# Reading a minibinder interface, one mutation at a time

The target is a PPC domain-containing protein, or possibly one domain of it: MGNEVRVAYSEGKIGRIILARILPGTDLCEGITKILQEKNIQSGWVSMIGSLQKTSYFYLEKNDAKLGAGYGPANHRTFPVELCNAMGLICEGGLHIHASMCGDDGVFYGGHIIAGESPSLATIEVMIVEVVGGNFVRAYDPEADGTHFAPYETK

The starting design is a 90-residue minibinder: SRDRRLDRLLDEFVDYLLADSMKGQEALRFMREYAERKGDEELFELADDFSILFELGASKERMMRLGRENPEVFRRGYRVFKEFKRRKRR

Here is the predicted structure of the unmutated complex.
């Protein structure tokens, strides 16, 4: 009769904290990935603000958890935008980032950022928080029919 | 059969995308940019659909199915993908 609360987690500790600036013309994801690779950061969190020359993203249009079934088409903005915030997970050295952005008409939009299509206009200012000591991986989840964050404790 | 040849091309393409996430998106971006220059809206949309599935961590079989559902468009895209790979080797 009850509602089961289902979570997966693994405890870690804060490692390094990096404040960084992504210079004009450098892609949001490529810039952060370069720092992750140079510092060998595998897991953590990232948050940022800034402005972009252009961006590409997608978001859910239907309440359907199957991989790809609930998402609308990709959105491409080819004019500058305010990157009002973006944040995401670092797992296995890879990024999963969602963003909220504002265009020249004052309308907010955003969603899941498509890597490689969001070059900095003036600046992107980033905080990277490394997390160490936990079990932080991605794995296929047949229930959602997708590869998702799978932070299960190991023994 | 002709489906077997399409599957071999898809197998090569999808394996390339899945081998390295940044290189995979780079290839898809090259294909979209090419499609935009040529006014090939169907190829542009197919490359976008691959980009979405890739960002979502779709399985190889799901990505191959996308290509099988769009065989003529994928054949055009595959030629562009080969050009991308040729340029990366120089």
């Amino acid at each position: 009769m009850g509602n089961e609360v289902r979570v997966a987690y693994s405890e870690g500790k804060i490692g390094r904290i990096i404040l960084a600036r992504i210079l004009p013309g450098t892609d949001l994801c490529e810039g952060i990935t370069k720092i992750l690779q140079e510092k060998n950061i595998q897991s953590g969190w990232v948050s940022m603000i800034g402005s972009l020359q252009k961006t590409s993203y997608f978001y859910l249009e239907k309440n359907d958890a199957k991989l790809g079934a609930g998402y609308g088409p990709a959105n491409h903005r080819t004019f500058p935008v305010e990157l009002c915030n973006a944040m995401g997970l670092i797992c296995e050295g890879g990024l999963h980032i969602h963003a909220s952005m504002c265009g020249d008409d004052g309308v907010f939009y955003g969603g899941h950022i498509i890597a490689g299509e969001s070059p900095s206009l003036a600046t992107i200012e980033v905080m990277i928080v490394e997390v160490v000591g936990g079990n932080f991986v991605r794995a296929y989840d047949p229930e959602a029919d997708g590869t998702h964050f799978a932070p299960y404790e190991t023994k | 059969s002709r489906d077997r040849r399409l599957d071999r091309l898809l197998d090569e393409f999808v394996d390339y995308l899945l081998a390295d996430s940044m290189k995979g998106q780079e290839a898809l971006r090259f294909m979209r940019e090419y499609a935009e220059r040529k006014g090939d809206e169907e190829l542009f949309e197919l490359a976008d659909d691959f980009s979405i599935l890739f960002e979502l961590g779709a399985s190889k079989e799901r990505m191959m199915r996308l290509g099988r559902e769009n065989p003529e468009v994928f054949r055009r895209g595959y030629r562009v993908f080969k050009e991308f790979k040729r340029r990366k080797r120089r």

The site has two sides. Binder helix 2 faces the target's acidic Glu30 and a loop carrying Ala115, Gly116 and Glu117. Binder helix 3 lies across the target's strand residues Phe58, His76 and His112 and the loops around them.

All structures and binding changes here are computational predictions, not observations. Each mutant is made from, and compared with, the best design so far, called the baseline.

## 1. Glu26→Arg

Glu26, in binder helix 2, has no lasting contact with the target. In the model, the Glu26→Arg mutant looks like neither a better nor a worse binder than the baseline. The arginine only grazes the target's Glu30, probably too little for their opposite charges to matter. Glu26 stays.

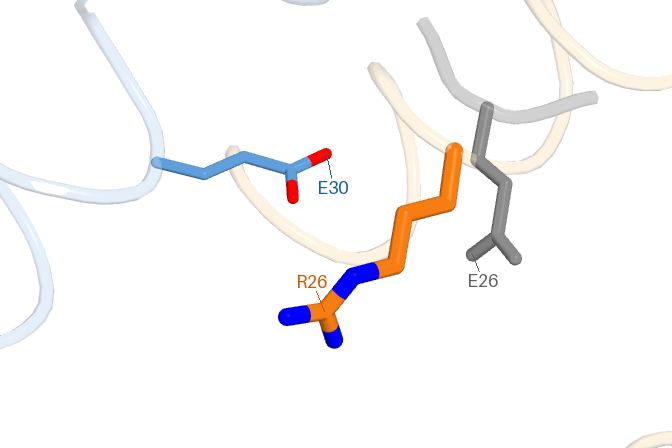
Glu26→Arg near target Glu30, with the old side chain gray, the new one orange and the target blue. Each close-up shows one of several predicted models, with close polar atoms joined by dashes; the discussion ignores those that don't recur across predictions.

## 2. Asp48→Asn

Asp48, in binder helix 3, rests against the target's Ala74 and His76 and hydrogen-bonds to that histidine. The predicted outcome of Asp48→Asn is a loss of affinity. Asparagine keeps the hydrogen bond but loses the packing against His76, and binder Ile52 and Ala58 part from target Ala74 and Leu67, respectively. A carboxylate may suit the histidine better than a neutral amide does. Asp48 stays.

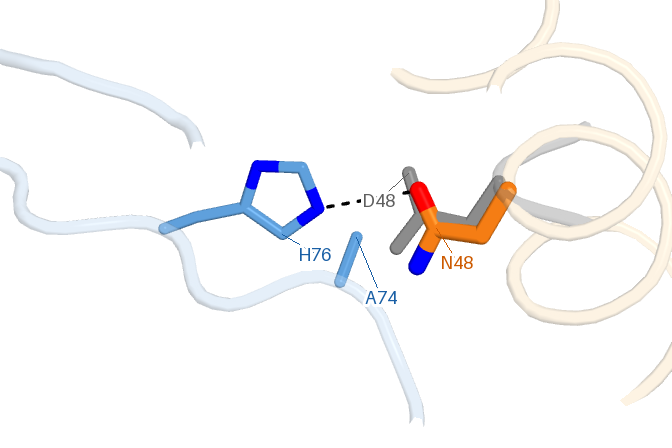
Asp48→Asn with target Ala74 and His76.

## 3. Ile52→Lys

Ile52, in binder helix 3, covers the target's Phe58, Pro73 and Ala74. Following Ile52→Lys, the binder is expected to bind less tightly. Lysine still meets Phe58 and hydrogen-bonds to the backbone of target Tyr71, but it leaves Pro73 and Ala74, and binder Asp48 also loses Ala74. This nonpolar patch seems to prefer a branched hydrocarbon, and isoleucine is retained.

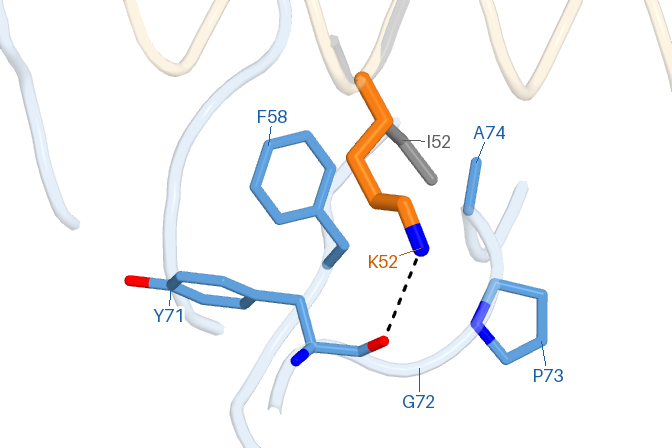
Ile52→Lys with target Phe58, Tyr71, Pro73 and Ala74.

## 4. Glu55→Leu

Glu55, in binder helix 3, sits among the target's Phe58, His112 and Ile114, hydrogen-bonding to His112 and the backbone of target Ala115. The Glu55→Leu mutant shows far poorer predicted binding. The model cannot place it reliably, so there are no new contacts to read. Leucine's inability to form side-chain hydrogen bonds may contribute. The baseline stands.

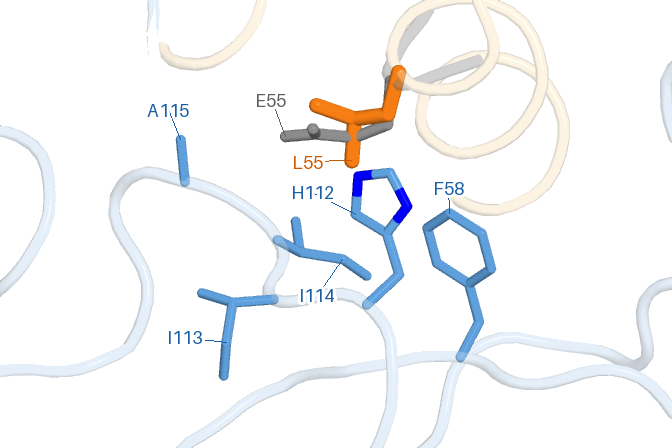
Glu55→Leu with target Phe58, His112, Ile114 and Ala115.

## 5. Arg29→Asn

Arg29, in binder helix 2, forms a salt bridge with target Glu30 and lies against target Gly116, hydrogen-bonding to its backbone. Introducing Arg29→Asn leaves predicted affinity about unchanged. Asparagine instead touches and hydrogen-bonds to target Glu117, while binder Gln25 settles against target Ala115. The new contacts may offset those lost. Arg29 stays.

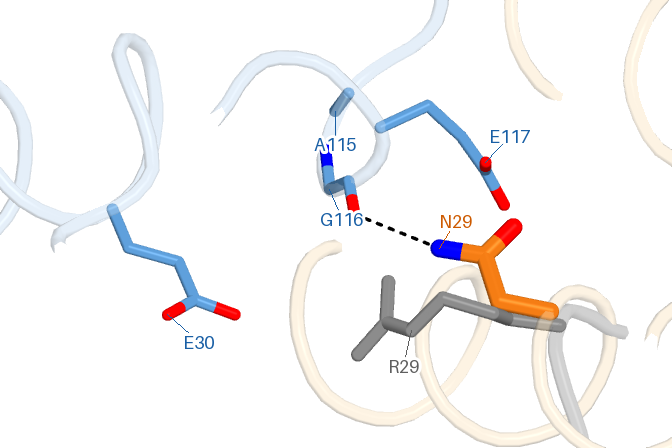
Arg29→Asn with target Glu30, Ala115, Gly116 and Glu117.

## 6. Glu55→Gln

This mutation puts an amide in place of the binder carboxylate that bonds to target His112 and Ala115. The Glu55→Gln mutant looks like a far worse binder in the model, which finds no trustworthy arrangement for the complex. Glutamine has nearly the shape of glutamate, which suggests that charge, or having both oxygens available to accept hydrogen bonds, matters here. Glu55 stays.

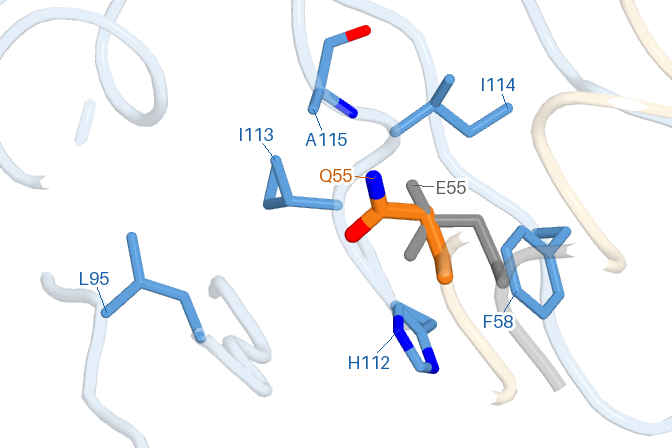
Glu55→Gln with target Phe58, His112, Ile114 and Ala115.

## 7. Asp48→His

A ring replaces the binder's short acid beside target Ala74 and His76. For Asp48→His, the prediction is a large loss of affinity. The binder's position is too uncertain to assign contacts, but histidine is bulkier and lacks the negative charge, and either difference could spoil the fit against His76. The mutation is dropped.

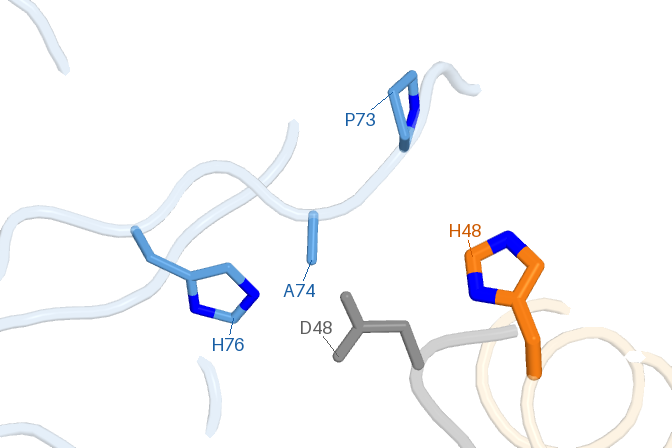
Asp48→His with target Pro73, Ala74 and His76.

## 8. Glu55→Met

Here a flexible, nonpolar chain takes the binder glutamate's place among target Phe58, His112 and Ile114. Following Glu55→Met, the binder is predicted to hold the target less tightly. Methionine touches target Phe58, Ile114 and Ala115, but the hydrogen bonds and His112 contact disappear, and binder Ala58 leaves target Leu67. Packing alone apparently cannot replace the carboxylate, so Glu55 stays.

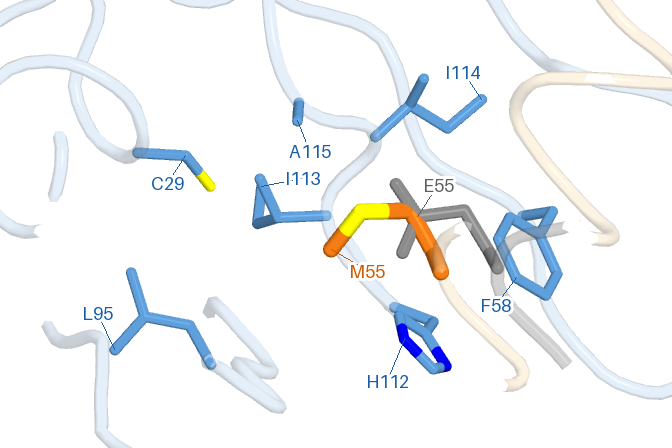
Glu55→Met with target Phe58, His112, Ile114 and Ala115.

## 9. Asp48→Thr

Threonine offers a branched, neutral side chain where binder Asp48 meets target Ala74 and His76. The Asp48→Thr mutant shows poorer computed binding. Threonine merely brushes those residues and target Ile114, with no hydrogen bond to His76. Contacts shift elsewhere too: binder Met22 loses target Glu30, and binder Ile52 loses target Pro73. Aspartate may help seat the whole binder, and it is retained.

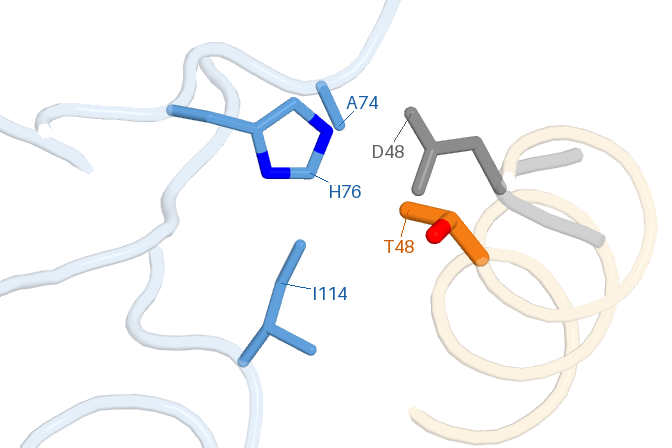
Asp48→Thr with target Ala74, His76 and Ile114.

## 10. Gln25→Ala

Gln25, in binder helix 2, only skims the target's Ile114 and Ala115. Introducing Gln25→Ala greatly increases predicted affinity. Alanine fits against Ala115, and binder Met22 now reaches target Thr33. Removing a long polar side chain probably lets the helix sit more snugly, so a smaller residue can improve a neighbor's packing. This mutant becomes the baseline.

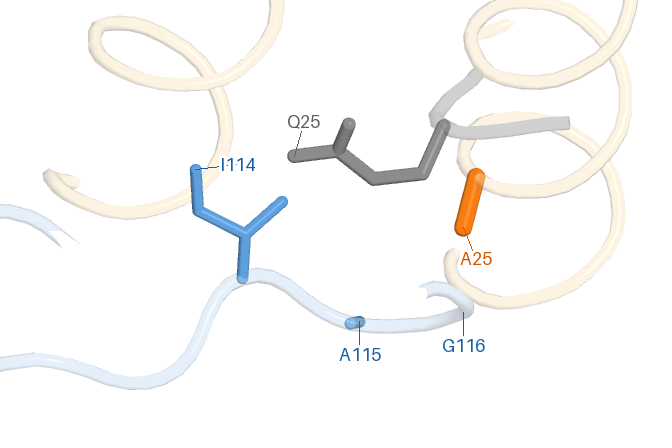
Gln25→Ala with target Ile114, Ala115 and Gly116.

## 11. Arg29→Lys

In this baseline, binder Arg29 hydrogen-bonds to the backbone of target Gly116 and leans on target Glu117. As modelled, the Arg29→Lys mutant looks like a worse binder. Lysine keeps the charge and the hydrogen bond but loses Glu117, while binder Arg32 gains contact with target His76. Both arginine here and the tolerated asparagine touch Glu117, so that contact may matter. Arg29 stays.

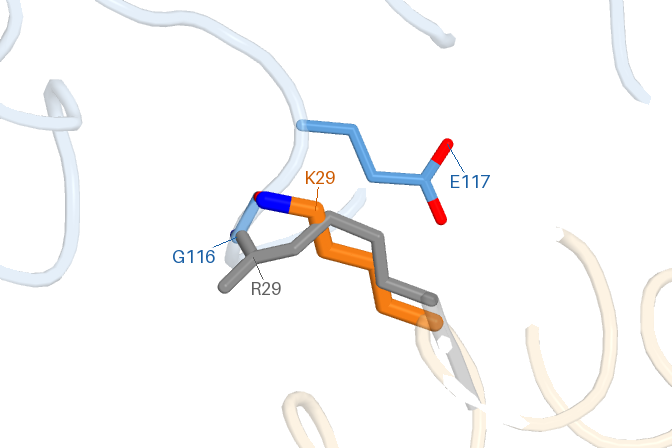
Arg29→Lys with target Gly116 and Glu117.

## 12. Met22→Gln

Met22, in binder helix 2, nestles against Cys29, Glu30 and Thr33 on a target helix. The predicted outcome of Met22→Gln is a large loss of affinity. Glutamine holds no stable contact with the target, although binder Arg29 regains its salt bridge to Glu30. The two side chains are similar in length, so methionine's nonpolar character is probably what counts. Met22 stays.

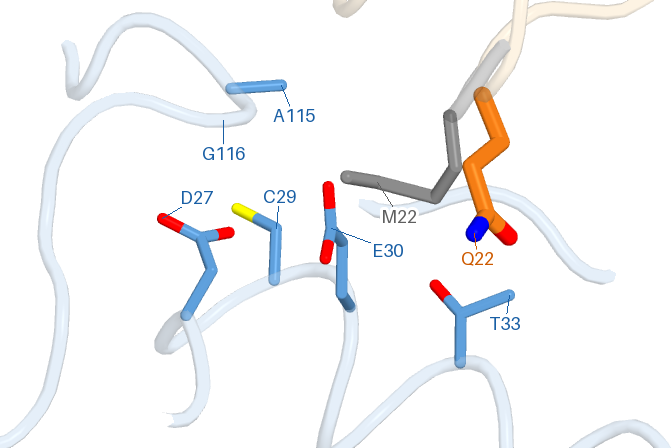
Met22→Gln with target Cys29, Glu30 and Thr33.

## 13. Glu26→Arg alongside Ala25

In the Ala25 baseline, binder Glu26 lies close to the like charge of target Glu30. Following Glu26→Arg, the binder is expected to bind more tightly. Arg26 lies against Glu30 and forms a salt bridge with it, and binder Arg29 bridges to it as well. Attraction presumably replaces repulsion. The same mutation makes little difference in mutant 1, perhaps because it takes Ala25 to bring this position within range. The baseline now carries Ala25 and Arg26.

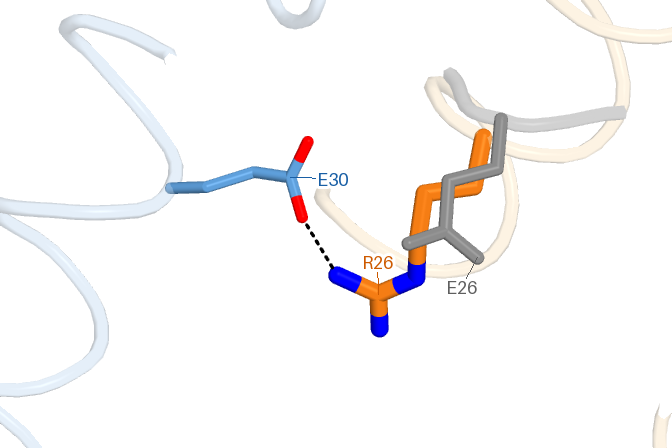
Glu26→Arg with target Glu30.

## 14. Arg62→Leu

Arg62, in binder helix 4, rests on the target's Leu67. The Arg62→Leu mutant shows essentially unchanged predicted binding. Leucine makes the same contact, suggesting that the hydrocarbon part of either side chain will serve. Arg62 stays.

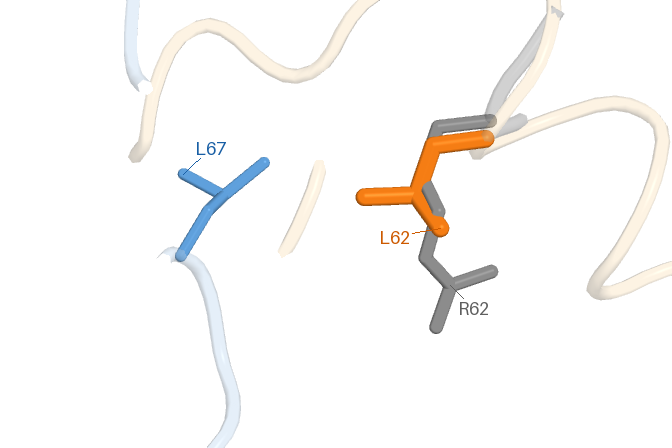
Arg62→Leu with target Leu67.

## 15. Glu55→Asn

Binder Glu55, still bonded to target His112 and Ala115, becomes a shorter amide. Introducing Glu55→Asn decreases computed affinity. Asparagine keeps target Phe58, Ile114 and the Ala115 hydrogen bond, but bonds to His112 through its own backbone. Other losses include binder Gly57's hydrogen bond to target Thr147 and binder Arg29's salt bridge to target Glu30. The full-length carboxylate again seems preferred, though the contacts do not explain why asparagine and methionine cost less than glutamine. Glu55 stays.

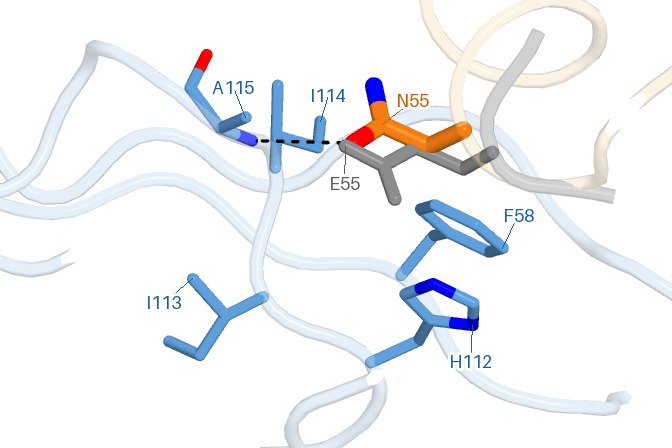
Glu55→Asn with target Phe58, His112, Ile114 and Ala115.

## 16. Met22→Asn

A short amide replaces the binder methionine lying on target Cys29, Glu30 and Thr33. The Met22→Asn mutant looks like a far worse binder in the model. Asparagine makes only glancing contact with target Glu30, Thr33 and Gln37. As with glutamine, a polar group appears unable to reproduce methionine's packing. The baseline stands.

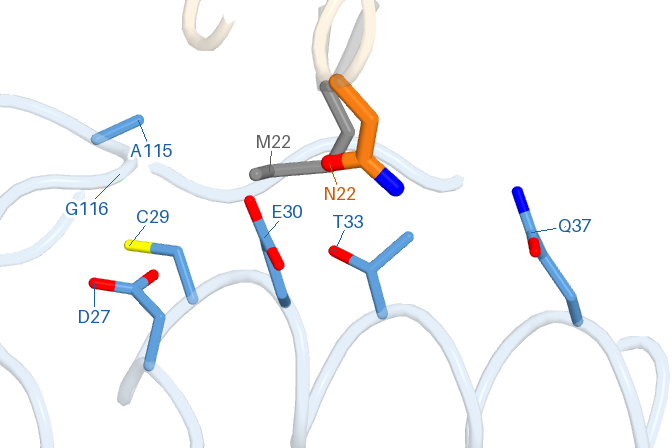
Met22→Asn with target Cys29, Glu30, Thr33 and Gln37.

## 17. Arg29→Glu

Binder Arg29 now engages the target's Glu30, Gly116 and Glu117. For the charge reversal Arg29→Glu, the prediction is a loss of affinity. Glutamate still touches Glu117, and both it and binder Glu33 form salt bridges with target Lys54, but the links to Glu30 and Gly116 are gone. The new bridges probably do not repay those losses and the cost of placing an acid among acids. Arg29 stays.

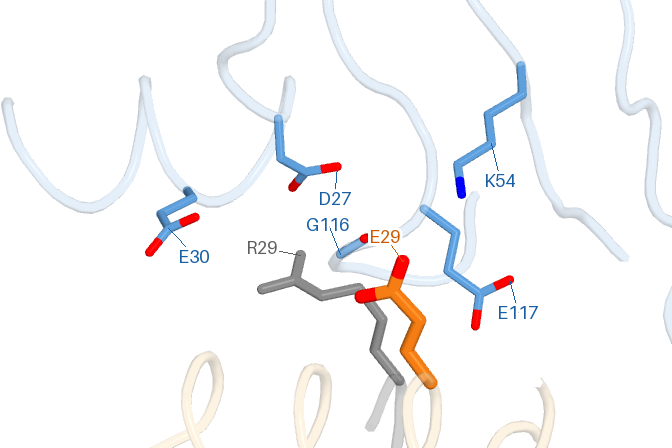
Arg29→Glu with target Glu30, Lys54, Gly116 and Glu117.

## 18. Leu6→Val

Leu6, in binder helix 1, makes no persistent contact with the target. Following Leu6→Val, the binder is expected to bind about as tightly as the baseline. Valine also stays off the interface, which likely explains the result, although binder Arg26 and Arg32 lose packing against target Glu30 and Glu117, respectively. Leu6 stays.

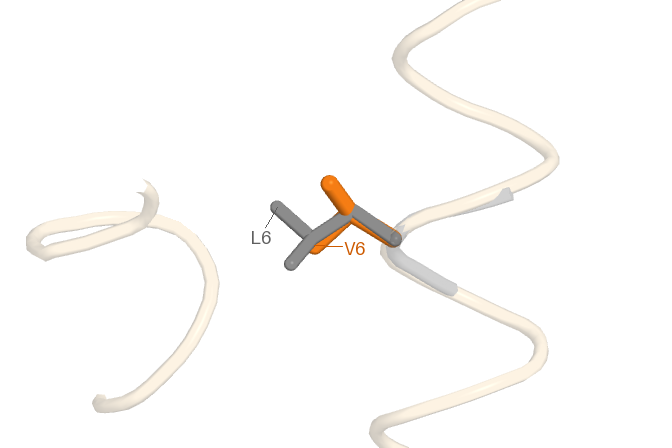
Leu6→Val, with no target residue near enough to be drawn.

## What this target wants from a binder

The best design carries Gln25→Ala and Glu26→Arg. It is predicted to bind far better than the starting design, with a confidently modelled interface.

Its sequence is: SRDRRLDRLLDEFVDYLLADSMKGARALRFMREYAERKGDEELFELADDFSILFELGASKERMMRLGRENPEVFRRGYRVFKEFKRRKRR

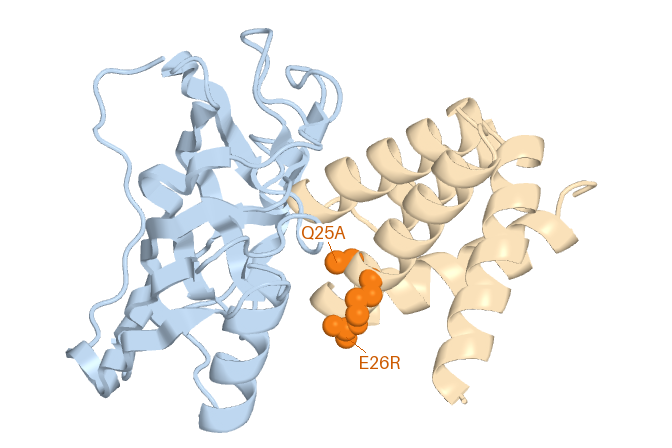
The final complex, with the target pale blue, the binder pale orange, and the Gln25→Ala and Glu26→Arg side chains as orange spheres.

On binder helix 2, the predictions favor a long nonpolar side chain, Met22, against target Cys29, Glu30 and Thr33, and a small one, Ala25, against target Ala115. With Ala25 present, they favor arginine at positions 26 and 29, facing target Glu30. Binder Arg32 pairs with target Glu117, though no mutant tests it.

On binder helix 3, they favor a short acid, Asp48, at target His76, and hydrophobic Ile52 over target Phe58, Pro73 and Ala74. They also favor the longer acid Glu55, which reaches target His112 and the Ala115 backbone. Binder positions 6 and 62 tolerate the replacements tried.

The predictions argue against amides at binder position 22, lysine or glutamate at 29, lysine at 52, and giving up either carboxylate at 48 or 55, even for an amide of the same shape.